Designing a nanobody against AlpA

The target was the prophage CP4-57 regulatory protein AlpA, from Gammaproteobacteria.

Target sequence: MPYTEPTLTQRAEILNAYGESERLVREAERKQITSVSNTTWWRLSRKGQVPVAKQVGTTKSWLLSDLLLWMQHQ

Starting nanobody, numbered sequentially along the chain: QLQLVESGGGLVQAGGSMRLSCAASGSASTLLSGWHRQAPGKQRELVAAIQGLTPTYDDSVKGRFTISRDNTKNTVYLQMNSLKVEDTAVYYCARGRGFNLNNWDYWGQGTQVTVSS

In silico complex, binder last:
């Protein structure tokens, strides 16, 4: 299933459930959170099945709320 | 770094109740919280875990134990009701940085719970 951008309400609710604030998460921490290898994550991203990365120069990052919501539906 | 300190353990009669607390201090983000226990001569085992609002329990404690979290105090609780002698163990709180229930990054020192008949 393609990844669909969550609403602001969904993001606020999942962050509150974990007691977290919104932040950008880099690849190493994304791997710790999801337990998905970089290779598998790349394959899923090509299929549109994971949150879209935010690109800052050469660095990929993901919103924490995106990762938490994605994990909730796996 | 994250430091975890358990409190609330002690001696209780069978059928009684006890609440364990685990306060965390430090600046590490953790998404997984839980309680393990180790009885004399036995392996440490997972008792309860919580991820967001979703708890997971060992079958031996379902219906008797409840894990909860207070995010404003960075504290995790284990409410233990209908205690049995076989619940006697050292209870450890733990935190993980990810979702994998087999990967626990931070541990408390443990607190003794002794259930007498």
């Amino acid at each position: 299933m393609p990844y669909t951008e969550p609403t602001l309400t969904q993001r606020a609710e999942i962050l509150n459930a974990y007691g977290e604030s919104e932040r950008l998460v880099r690849e190493a921490e994304r791997k710790q959170i999801t337990s998905v290898s970089n290779t598998t994550w790349w394959r899923l991203s090509r299929k549109g099945q994971v949150p879209v990365a935010k690109q800052v120069g050469t660095t990929k990052s993901w919103l924490l709320s995106d990762l938490l919501l994605w994990m909730q539906h796996q | 770094q994250l430091q975890l300190v358990e409190s609330g353990g002690g001696l209780v009669q069978a059928g009684g109740s006890m609440r364990l607390s685990c306060a965390a201090s430090g600046s590490a983000s953790t998404l997984l919280s839980g309680w393990h226990r180790q009885a004399p001569g036995k392996q440490r085992e997972l008792v309860a875990a919580i991820q967001g609002l979703t708890p997971t329990y060992d079958d031996s404690v379902k219906g008797r134990f409840t894990i909860s979290r207070d995010n404003t105090k960075n504290t995790v609780y284990l409410q233990m009701n209908s205690l049995k002698v076989e619940d006697t163990a050292v209870y450890y709180c733990a935190r993980g940085r990810g979702f994998n229930l087999n990967n626990w990054d931070y541990w408390g020192q443990g607190t003794q719970v002794t259930v007498s008949s």

All structures and binding outcomes here were computed, and none was measured.

1. The binder with F99L was a weaker predicted hit than the starting design. In CDR3, F99 had rested against target Y18, I33, L68 and M71, and its backbone had hydrogen-bonded to that of I33. Leucine kept the hydrophobic character but probably covered less of this patch than the ring. The variant could not be placed reliably on the target, and the starting design remained the current lead.

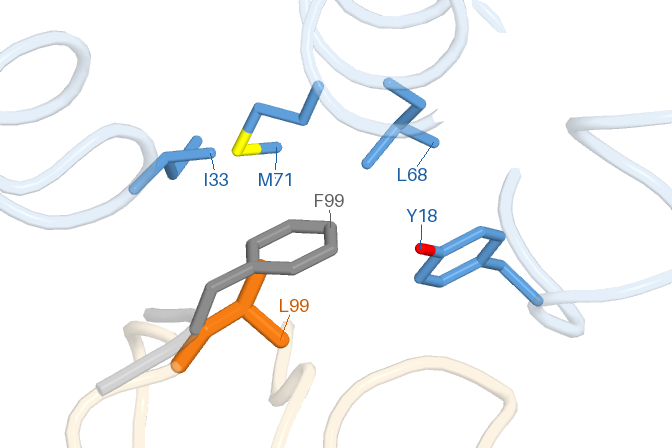
F99L beside target Y18, I33, L68 and M71, with the old side chain gray, the new one orange and target residues blue. Each close-up shows one of several predicted models, with close polar atoms joined by dashes; the description keeps to bonds found in a majority of the models.

2. Together, S29G, R97H and G98A weakened predicted binding. S29 in CDR1 had hydrogen-bonded to target E20 and R23, while R97 and G98 in CDR3 had only grazed target Q32 and I33. Losing the serine hydroxyl was one plausible cost, but with three mutations and an uncertain complex, none could be singled out.

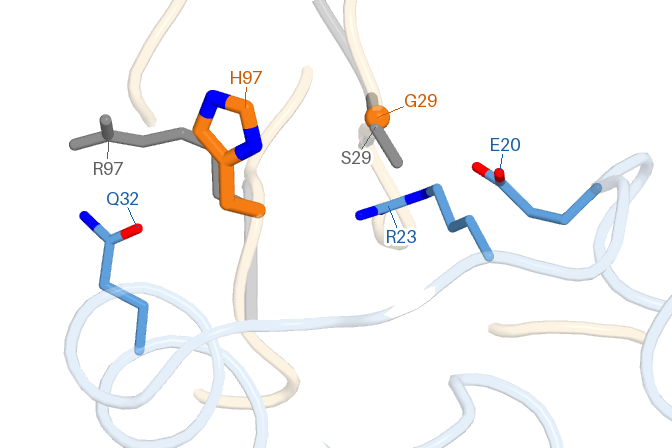
S29G and R97H with target E20, R23 and Q32.

3. Against the current lead, the S29R variant lost on predicted affinity. Serine's small hydroxyl, able to donate and accept hydrogen bonds, had suited the oppositely charged target pair E20 and R23. No dependable binding geometry emerged for arginine, which may have been too long or been repelled by R23.

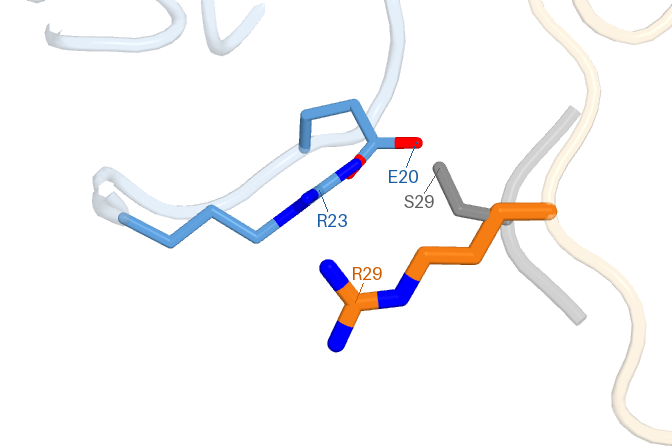
S29R with target E20 and R23.

4. Q51A greatly weakened predicted binding to the target. Q51 in CDR2 had made only marginal contact with target Y18, and the variant's placement was uncertain. The contacts did not explain so large a loss.

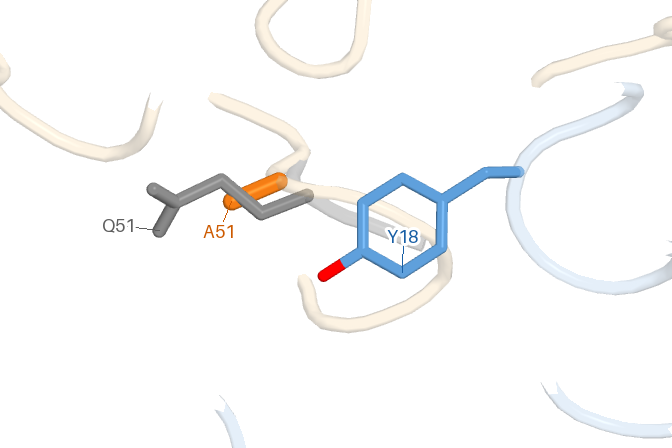
Q51A near target Y18, with the variant laid onto the earlier design's pose.

5. The binder with G52K, R97K and G98T was a far weaker predicted hit than the current lead. G52 in CDR2 had brushed target A17 and Y18, and the two CDR3 residues had lain at the edge of target Q32 and I33. Replacing two glycines could have crowded the interface or restricted the loops, but there was no trustworthy complex to inspect and no way to divide the blame.

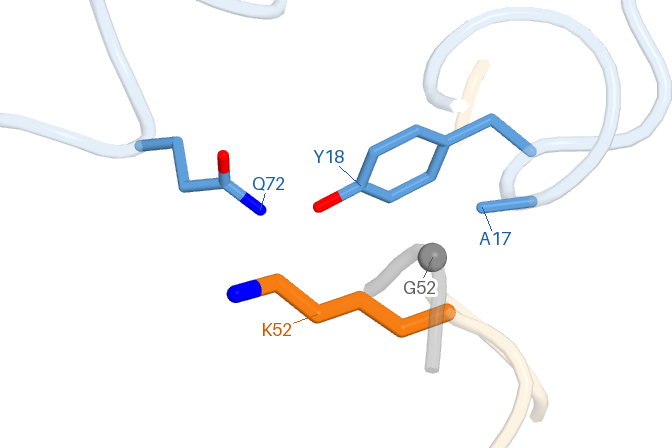
G52K with target A17, Y18 and Q72.

6. L31T weakened computed binding. L31 in CDR1 had nestled among target Y18, E20, I33 and L68. The variant had no convincing placement, and the shorter, more polar threonine probably filled this largely hydrophobic site poorly.

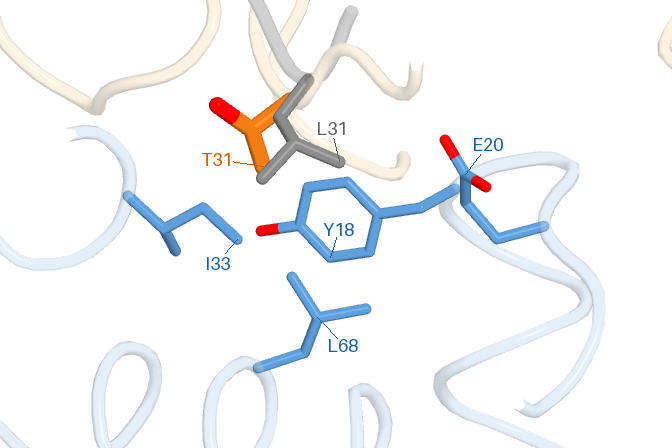
L31T with target Y18, E20, I33 and L68.

7. Against the current lead, still the starting design, the G98L variant lost heavily on predicted affinity. G98 had scarcely met target Q32 and I33, and leucine's contacts could not be assigned with confidence. The position may have needed glycine's small size or its freedom to adopt unusual backbone angles.

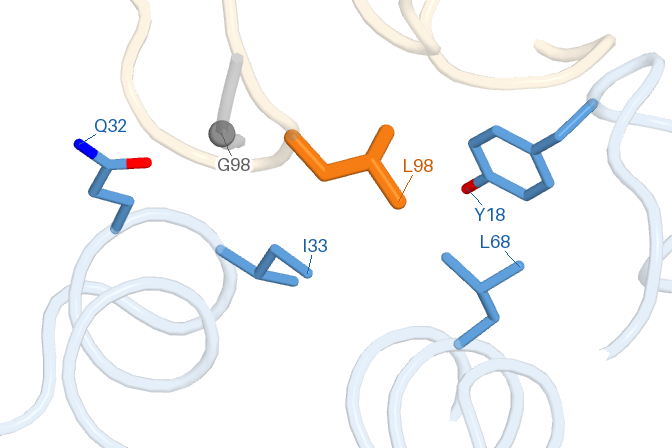
G98L near target Y18, Q32, I33 and L68, with the variant laid onto the earlier design's pose.

8. L31F, Q51A and F99L together greatly strengthened predicted binding to the target. F31 kept leucine's contacts with target Y18, E20, I33 and L68 and also reached L64, while A51 settled against Y18. L99 retained target Y18, M71 and the backbone hydrogen bond to I33, but gave up packing against I33 and L68. Elsewhere, binder R97 gained contact with target Q32, and binder S29 lost its bond to target E20. Q51A and F99L had each hurt alone, so the larger ring at 31 may have changed what fitted around it, although L31F was never tested by itself. All three mutations were carried forward in the current lead.

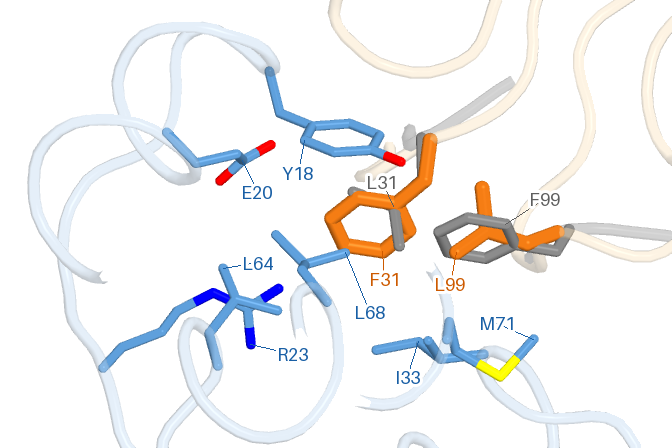
L31F and F99L with target Y18, E20, R23, I33, L64, L68 and M71.

9. The binder with N100Y was a much weaker predicted hit than the current lead. N100 in CDR3 had only skimmed target S35, and the variant's binding geometry was unresolved. A bulky ring might have disturbed the neighbouring binder residue L99, but the contacts gave no clear cause.

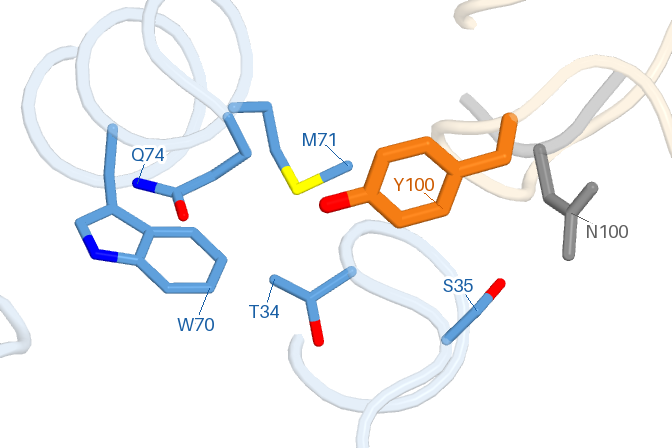
N100Y near target T34, S35, W70, M71 and Q74, with the variant laid onto the earlier design's pose.

10. G98T sharply weakened modelled binding. Threonine packed against target Q32, which glycine had hardly reached, and binder S29 regained its bond to target E20. However, binder R97 lost its contact with Q32, and binder L99 lost its backbone bond to target I33. As with G98L, a side chain here seemed to distort CDR3, at a cost the new contacts did not repay.

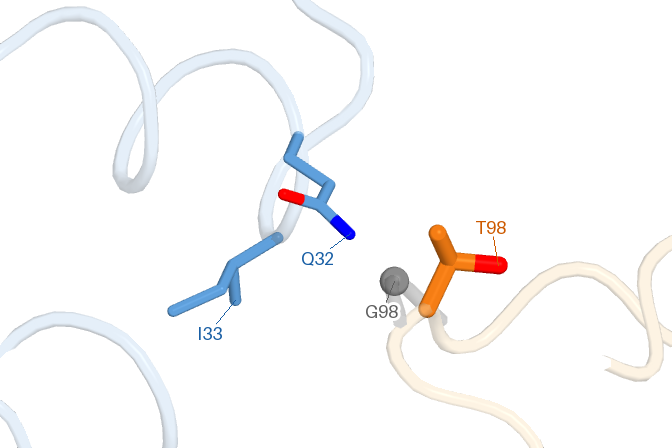
G98T with target Q32 and I33.

11. Against the current lead, the G52Y variant lost by a wide margin on predicted affinity. Where glycine had lightly touched target A17 and Y18, tyrosine lay against target M71. Binder L53 gained contacts with target I14 and Y18, and binder S29 bonded to target E20, but binder A51 and R97 lost their packing against Y18 and Q32, respectively. The ring probably shifted the binder into a poorer overall fit.

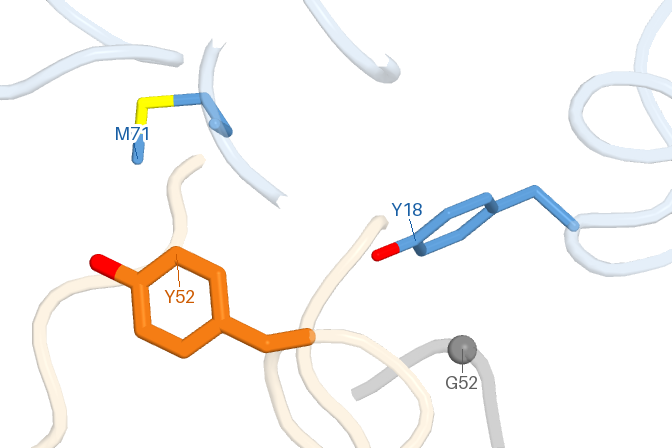
G52Y with target Y18 and M71, with the old binder laid onto the new pose.

12. G96S strengthened predicted binding to the target and became part of the current lead. Neither glycine nor serine at this CDR3 position made a steady target contact, so the contacts did not explain the gain. Serine may have helped by limiting the flexibility of the loop.

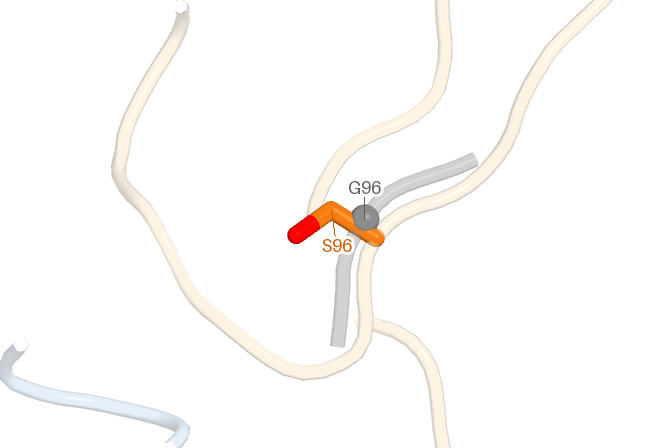
G96S, with no target residue close enough to be drawn.

13. The binder with F31S was a far weaker predicted hit than the current lead. F31 had occupied the site lined by target Y18, E20, I33, L64 and L68, whereas the serine variant found no reliable position on the target. A small polar side chain presumably left that hydrophobic surface uncovered, echoing L31T.

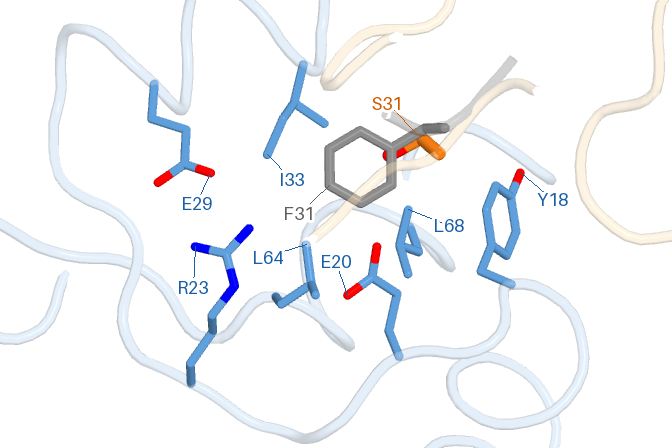
F31S with target Y18, E20, I33, L64 and L68 among the surrounding residues.

14. A51Q weakened predicted binding. The restored glutamine kept alanine's packing against target Y18 and added a hydrogen bond to it, but binder framework residue R69 lost its bond to the Y18 backbone, perhaps a poor exchange. Glutamine had been favored in the starting design and alanine was favored here, so the preference at 51 appeared to depend on the rest of the binder.

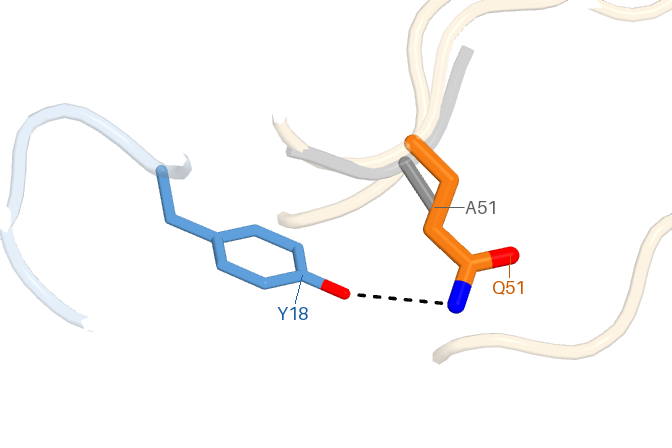
A51Q with target Y18.

15. Against the current lead, the F31V variant lost heavily on computed affinity. Of the ring's target partners, valine kept only Y18. Binder S29 bonded to target E20 and binder N71 to the backbone of target N16, while binder R69 lost its bond to the backbone of target A17. Hydrophobic character alone seemed insufficient at 31 without the size to span the site.

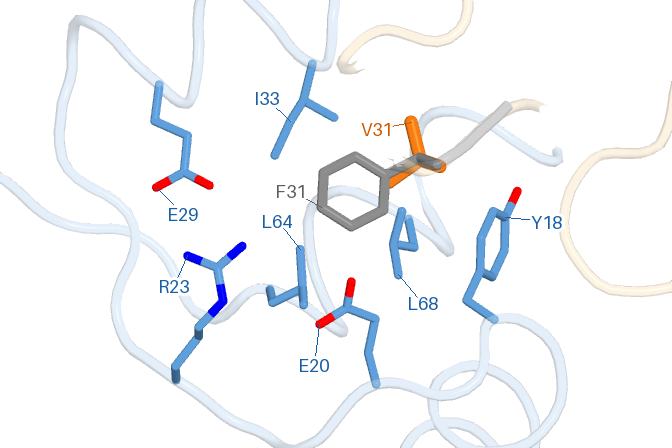
F31V with target Y18, E20, I33, L64 and L68 among the surrounding residues.

16. A28G strengthened predicted binding to the target and was kept. This CDR1 position had no persistent target contact before or after, but its neighbour S29 recovered the hydrogen bond to target E20. Glycine may have let the loop make that bond without sacrificing other contacts.

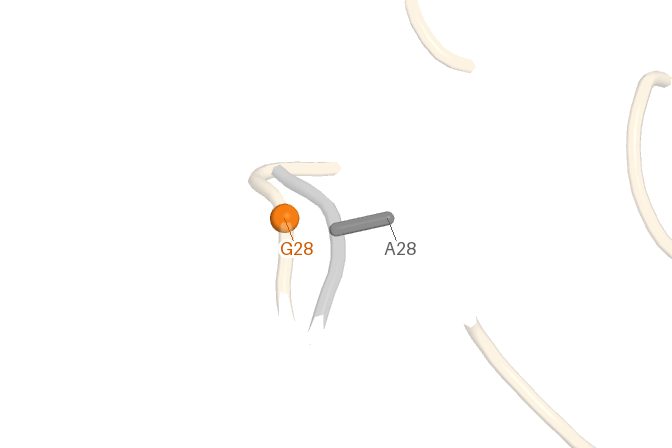
A28G, with no target residue near enough to be shown.

The best design carried A28G, L31F, Q51A, G96S and F99L. It was predicted to bind far better than the starting design, and its interface was modelled with confidence.

Final sequence: QLQLVESGGGLVQAGGSMRLSCAASGSGSTFLSGWHRQAPGKQRELVAAIAGLTPTYDDSVKGRFTISRDNTKNTVYLQMNSLKVEDTAVYYCARSRGLNLNNWDYWGQGTQVTVSS

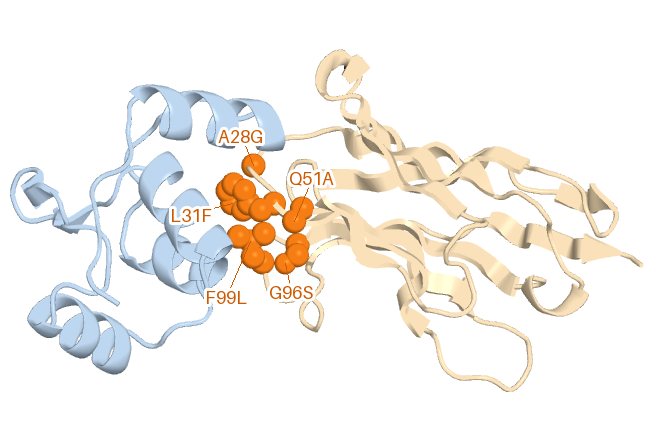
The whole final complex, with the target pale blue, the binder pale orange and the side chains that differ from the start as orange spheres.

The predictions favored a large aromatic side chain at binder position 31, spanning target Y18, E20, I33, L64 and L68. Alongside that phenylalanine, they favored a small alanine at 51 against target Y18. They also accommodated a hydrophobic leucine at 99, which touched target Y18 and M71 and bonded to I33 through its backbone. Neither of those two mutations had helped alone in the starting design.

Around this core, the favored binder used a small hydroxyl at S29 to bond to target E20 and R23, and framework R69 to bond to the backbone of target A17 and Y18. Binder L53 rested on target A17, and binder R97 on target Q32. Glycine at 28 and serine at 96 helped without steady target contact, possibly through loop shape. The predictions disfavored small or polar residues at 31, arginine at 29, tyrosine at 100, and bulkier replacements for the glycines at 52 and 98. They also disfavored variants that gained contacts while giving up hydrogen bonds to the target's backbone at A17, Y18 or I33.